Target, an HTH TetR-type domain-containing protein from Microbacteriaceae: MVIDAAASVFARHGLARTSLQSIADATGYSKAGLIHHFASKQAIFDATVDECRGELGRIIDRVLPVAQGDERDRYAIELLVDLALTRPGLVTLIVSGSTPLGADNGTPVFAAITDPLFRAFGVTPESSSPTRYIEVVGALAALSVLALNAHQLDEVTAWRADIVRTSLAALGHCA

Starting binder, a 75-residue minibinder: SSSSSSSDDEEVEAKLKRLQELLEEIKEAAKSPDFDKDEMDALVAEFARVFAELIVEHGVSFSEILDYLRDFLKQ

Backbone model:
Amino acid sequence: MVIDAAASVFARHGLARTSLQSIADATGYSKAGLIHHFASKQAIFDATVDECRGELGRIIDRVLPVAQGDERDRYAIELLVDLALTRPGLVTLIVSGSTPLGADNGTPVFAAITDPLFRAFGVTPESSSPTRYIEVVGALAALSVLALNAHQLDEVTAWRADIVRTSLAALGHCA
Amino acid sequence: SSSSSSSDDEEVEAKLKRLQELLEEIKEAAKSPDFDKDEMDALVAEFARVFAELIVEHGVSFSEILDYLRDFLKQ
Repeated sequence: MVIDAAASVFARHGLARTSLQSIADATGYSKAGLIHHFASKQAIFDATVDECRGELGRIIDRVLPVAQGDERDRYAIELLVDLALTRPGLVTLIVSGSTPLGADNGTPVFAAITDPLFRAFGVTPESSSPTRYIEVVGALAALSVLALNAHQLDEVTAWRADIVRTSLAALGHCA
Repeated sequence: SSSSSSSDDEEVEAKLKRLQELLEEIKEAAKSPDFDKDEMDALVAEFARVFAELIVEHGVSFSEILDYLRDFLKQ
């Protein structure tokens, strides 16, 4: 769909470097076709942000009732991997827009969406250990790329268990 | 040679190349019906670690790494 394809393009290039033509090319739509539904590149970006907010918000709402620890990590990873395998464009955009993984490319609106996810993993400005910070950054980056690759290869079912297991191992869990 | 940033650029390039090689090894290992689970876990652990080093130690954004890996992510 337009939203998922646009999210993939934004994840690679950011809002500023993405053109309407590049989104059209990724979706198979003409620019005229896109403009009938979205008034501008900004409108498409805002729609991708809203979709990311919705999906990530539903995950966080399900994760936060679980006490912080290994069980919460497992539940959060399973939900994120399932989203990444079905809608990899959204997850790559979420990761690329986050403060820890976006370097200076993040935006305040994406920081507000993604900071609660990192807090759910125990990563905050005041309390995360350097080890935990690195483990979470590495796990999220790796799972998003591996899930994107599994989706593109049509190997979603075959790879799911391996991506979940290895993401948890990256967080320091025992197999 | 005489530039300090040249040494960091070389480390980044080596880590990007290593990340690409690890992704290829993971993909090849996943094709084997009897792959060694411990070998797969070690490959992914290194993949995640190198990814985190690029981001945390070198300030390379996730988007830049994703773009570098483009050929292996199949459009």

The site was a largely helical surface of the target, with a nonpolar stretch from V137 to L146, a loop around L101, and the positively charged R12 and R165. The binder met it with three helices. All structures and binding outcomes here were predicted by computer, not measured.

## Design 1: position 41

The first mutation was D to G at position 41, in binder helix 2, where D41 formed a salt bridge with target R165. Given this mutation, the binder was predicted to bind far worse. No reliable bound arrangement emerged. Glycine removed the charge pair and tends to destabilize helices, and either effect could have contributed.

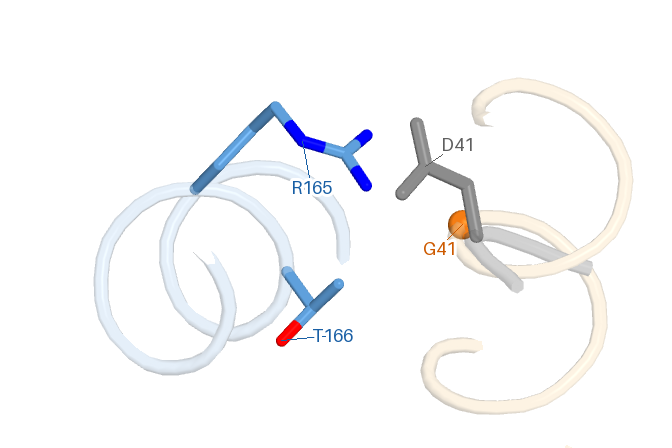
D to G at position 41 beside target R165 and T166, with the old side chain gray, the new one orange and target residues blue. These views use one predicted model apiece and draw its polar contacts as dashes; the discussion ignores those that don't recur across predictions.

## Design 2: position 52

A to G at position 52 altered a helix 2 residue that only grazed target I134, V137 and G138. The predicted verdict was reduced binding. G52 grazed the same residues and binder E57 gained contact with I134, but binder I26 and F47 lost target L146. The more flexible glycine may have loosened the helix.

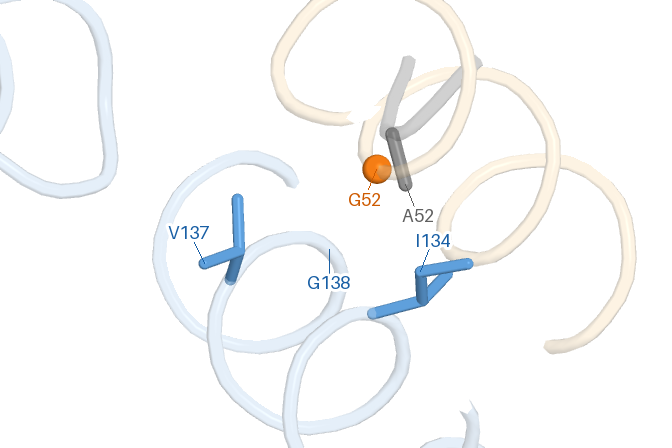
A to G at position 52, with target I134, V137 and G138.

## Design 3: position 62

Binder F62, in helix 3, nestled among target T92, V95, S96, L101, A141 and V145, and shared a backbone hydrogen bond with L101. With F to K at position 62, predicted binding came out far weaker than for the working design. The complex could not be modelled with confidence. This mostly nonpolar pocket probably suited a ring much better than a charge.

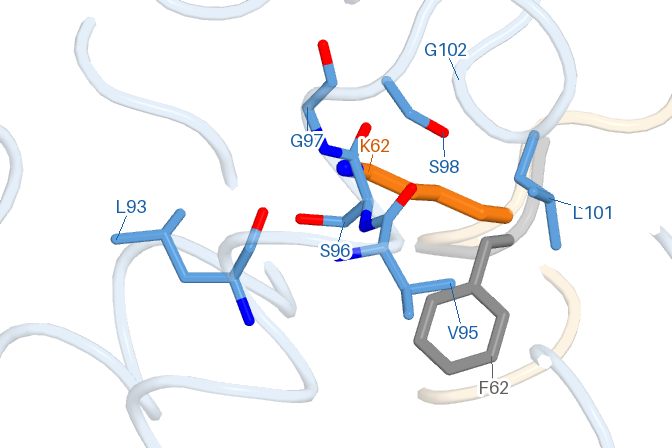
F to K at position 62, overlaid on the earlier pose, with target V95, S96, L101 and neighbors.

## Design 4: position 44

V to L at position 44 enlarged a helix 2 side chain that rested against target L146 and T166. In the prediction, this variant engaged the target far less strongly than the working design did. Its placement was uncertain. Since both residues are nonpolar, the likely problem was fitting leucine into a tight space.

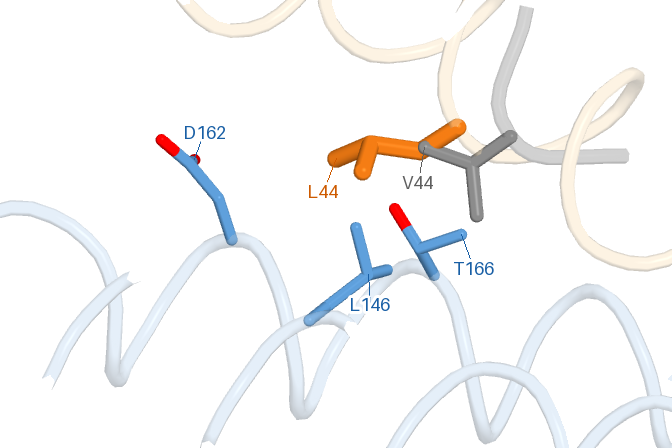
V to L at position 44, with target L146, D162 and T166.

## Design 5: position 23

Binder L23, in helix 1, lightly brushed target V145 and L146. When the binder was given L to K at position 23, it was expected to bind far worse. K23 merely brushed target N149. Binder K27 lost N149, F47 lost L146, and F62 lost its backbone bond to L101. Such scattered losses suggested that the leucine had helped hold the binder's helices in position.

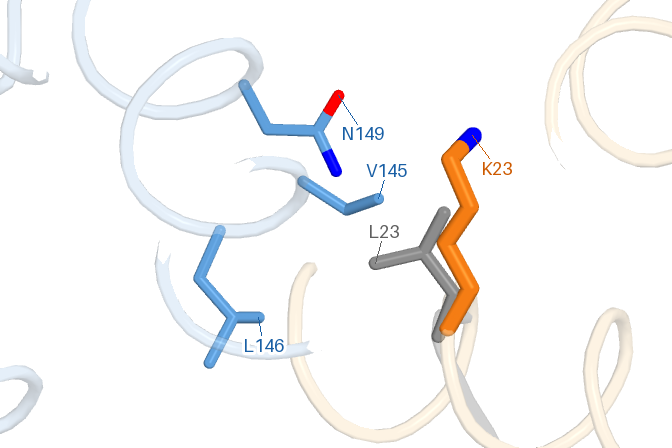
L to K at position 23, with target V145, L146 and N149.

## Design 6: position 41

D to H at position 41 again replaced the salt-bridge partner of target R165. The computed verdict was greatly reduced binding. No dependable pose was found. Histidine and glycine differ widely, but neither is negatively charged, which pointed to the lost charge pair as a shared cause.

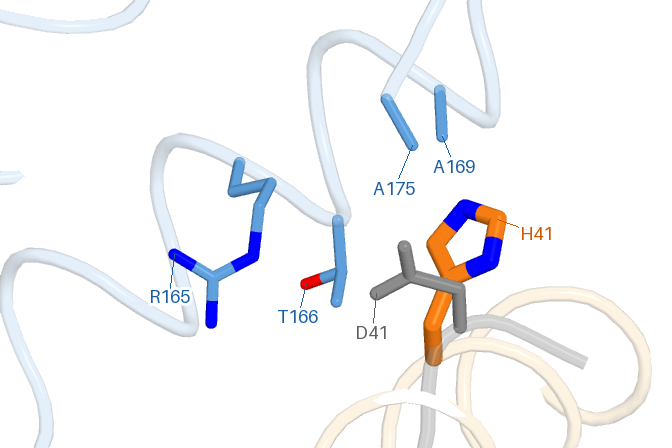
D to H at position 41, with target R165, T166, A169 and A175.

## Design 7: position 51

Binder F51, in helix 2, lay against target A141 and V145. With F to E at position 51, modelled binding came out far weaker than for the working design. E51 kept A141, lost V145 and hydrogen-bonded to the backbone of target A142, while binder F62 gained target S144. These modest shifts did not explain so large a drop.

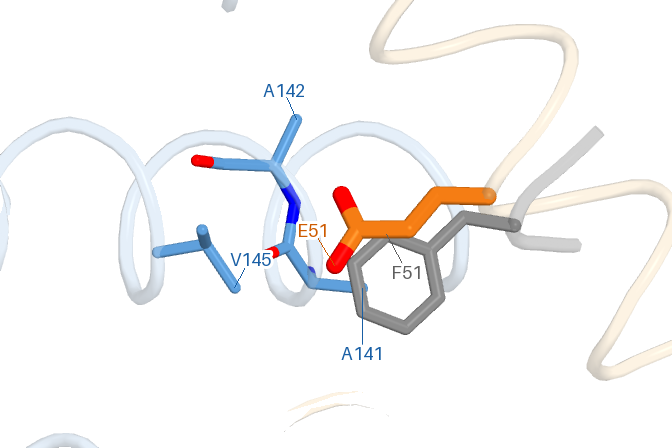
F to E at position 51, with target A141, A142 and V145.

## Design 8: position 70

R to V at position 70 replaced a helix 3 arginine that pressed against target R12, positive charge beside positive charge. The variant was predicted to engage the target more strongly than the working design did, and took its place. V70 kept the contact with R12. Relief of repulsion was the likely benefit, although binder K74 now lay near that arginine.

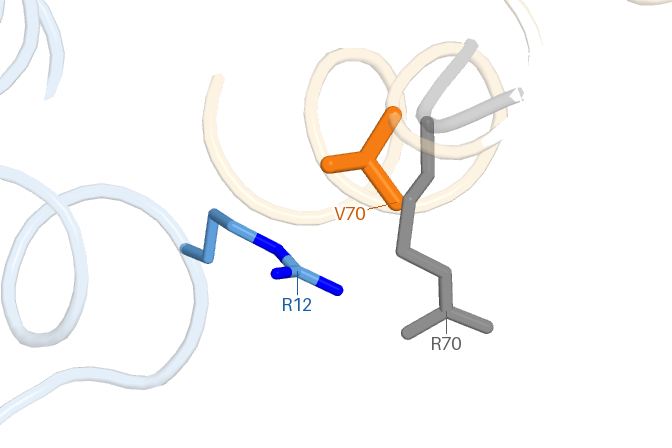
R to V at position 70, with target R12.

## Design 9: position 70

The new V70 touched only target R12. Given V to W at position 70, the binder was predicted to bind better, and this became the working design. W70 reached target L148 as well as R12, and binder D67 gained a hydrogen bond to target H13. Binder K74 moved away from R12, while I26 and K37 lost contact with target W159 and R165, respectively. The broad, uncharged ring probably helped by covering more surface.

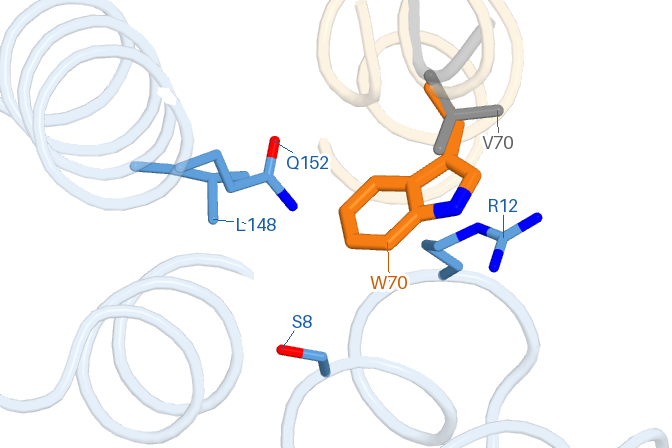
V to W at position 70, with target S8, R12, L148 and Q152.

## Design 10: position 30

A to M at position 30 lengthened a helix 1 side chain that touched target W159. The predicted verdict was improved binding, and the mutation joined W70 in the working design. M30 contacted target W159, D162 and I163. Binder K27, K37 and M40 picked up target W159, R165 and D162, respectively, while I26 lost L146 and V56 lost V137. Flexible methionine seemed to fill space that alanine had left empty.

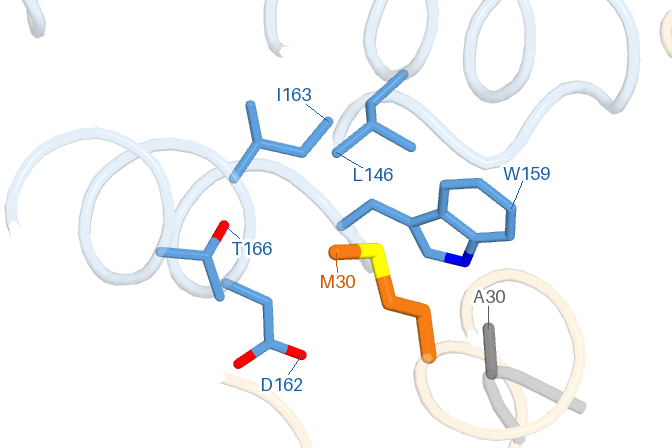
A to M at position 30, with target W159, D162, I163 and neighbors.

## Design 11: position 51

Binder F51 still rested on target A141 and V145. With F to D at position 51, predicted binding came out about equal to the working design, which was retained. D51 kept only A141. Binder F62 gained target S144 and L69 settled against V145, but F47 lost L146, and S61 and S63 lost D104. The contacts did not explain why aspartate was tolerated when glutamate had not been, though the two were tried in different working designs.

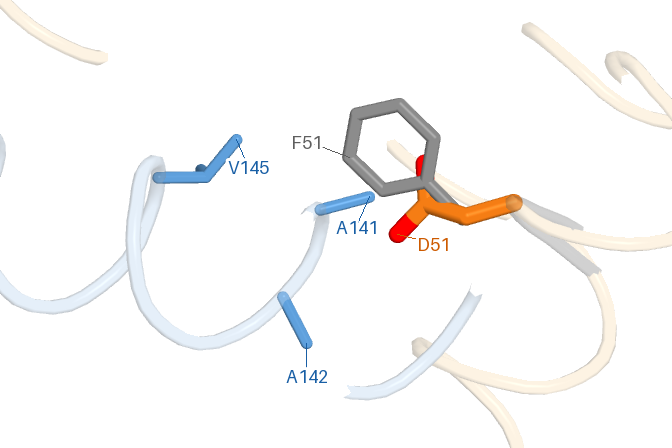
F to D at position 51, with target A141, A142 and V145.

## Design 12: position 61

S to A at position 61 removed a hydroxyl in a binder loop that hydrogen-bonded to target D104. In the model, the variant engaged the target about as strongly as the working design did, and was set aside. A61 touched target G102, while binder S63 lost D104 and its bond to the backbone of target A11. These polar contacts apparently added little.

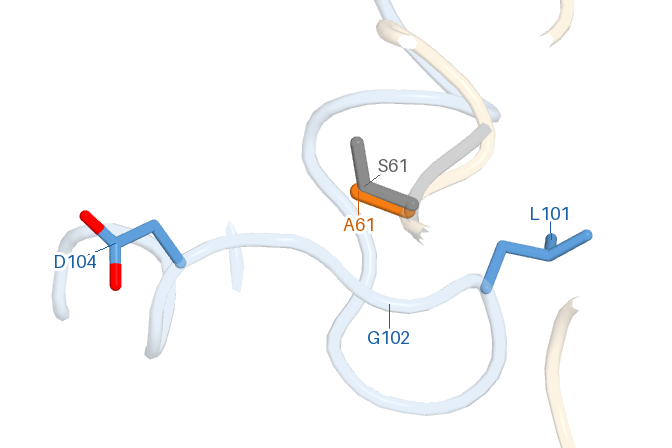
S to A at position 61, with target L101, G102 and D104.

## Design 13: position 61

S to H at position 61 put a ring in place of the same hydrogen-bond partner of target D104. Given this mutation, the binder was expected to bind much as before, so S61 stayed. H61 leaned against target A103 and D104. Binder S63 lost the same contacts as with alanine, and D67 lost its bond to target H13. The loop seemed to have room for small or large residues.

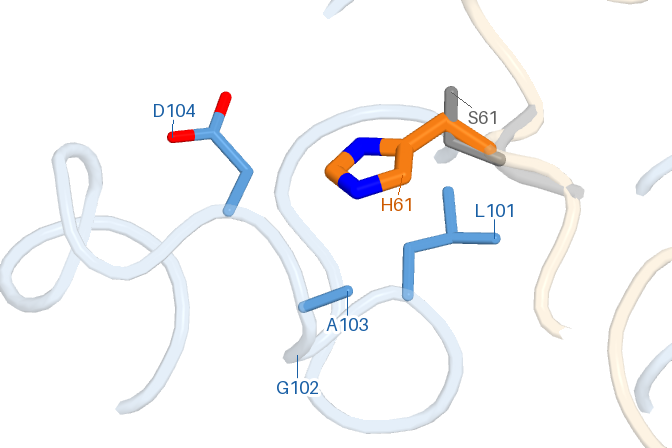
S to H at position 61, with target L101, G102, A103 and D104.

## Design 14: position 51

F to L at position 51 exchanged the ring against target A141 and V145 for a smaller nonpolar group. The computed verdict was essentially unchanged binding, and F51 remained. L51 touched target A141 and A142, while binder S61 and S63 lost D104 and D67 lost H13. Like aspartate, leucine suggested that this working design did not need a ring here.

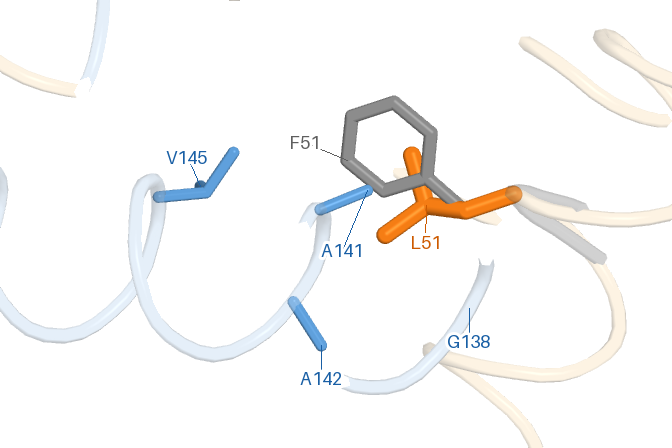
F to L at position 51, with target G138, A141, A142 and V145.

## Design 15: position 69

Binder L69, in helix 3, had only glancing contact with target V145. With L to V at position 69, modelled binding came out level with the working design, which stood. V69 made no consistent target contact, and binder E64 came near the similarly charged target D104. The leucine's light touch was probably dispensable.

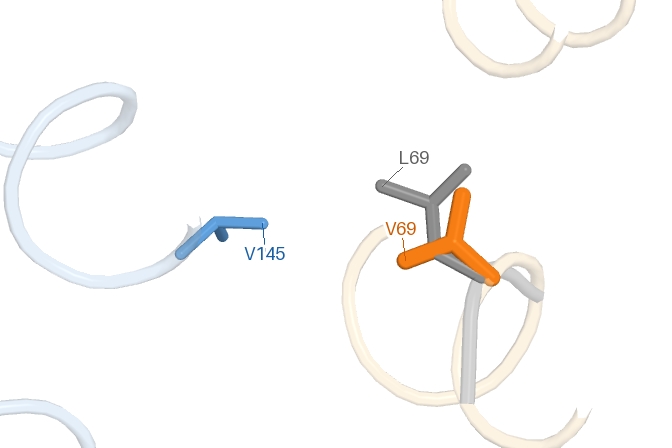
L to V at position 69, with target V145.

## Design 16: position 73

L to I at position 73 reshaped a helix 3 residue that contacted target V145, L148 and N149 and hydrogen-bonded through its backbone to N149. The variant was predicted to engage the target about as strongly as the working design did, and was not kept. I73 preserved those contacts, plausibly through its similar size and chemistry, although binder F47 lost target L146 and D67 lost H13.

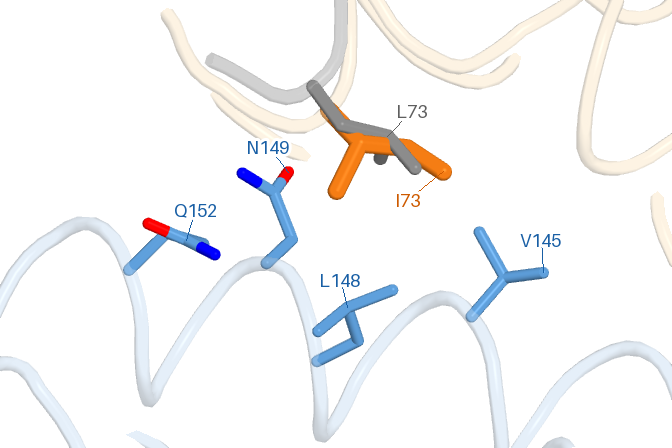
L to I at position 73, with target V145, L148, N149 and Q152.

## What the predictions favored

Design 10 was the best overall, carrying A to M at position 30 and R to W at position 70. It had a confidently modelled interface and was predicted to bind far better than the starting binder.

Final sequence: SSSSSSSDDEEVEAKLKRLQELLEEIKEAMKSPDFDKDEMDALVAEFARVFAELIVEHGVSFSEILDYLWDFLKQ

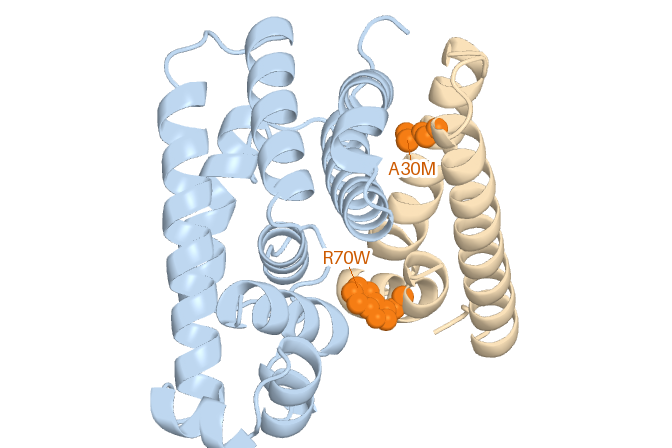
The final complex, with the target pale blue, the binder pale orange and side chains that differ from the start as orange spheres.

The predictions favored a binder with an aromatic ring at position 62 in the pocket by target L101, a compact valine at 44 against target L146 and T166, and a negative charge at 41 facing target R165. They also favored a long nonpolar side chain at 30 beside target W159 and I163, and a broad, uncharged ring at 70 across target R12 and L148. Binder F47, I55 and L66 added nonpolar contacts but were never varied.

Binder positions 61, 69 and 73 accepted the mutations tried, and position 51 accepted leucine and aspartate, though glutamate fared badly earlier. The choices to avoid, by these predictions, were lysine at 23 or 62, glycine at 52, extra bulk at 44, loss of the acid at 41, and a positive charge at 70 beside target R12.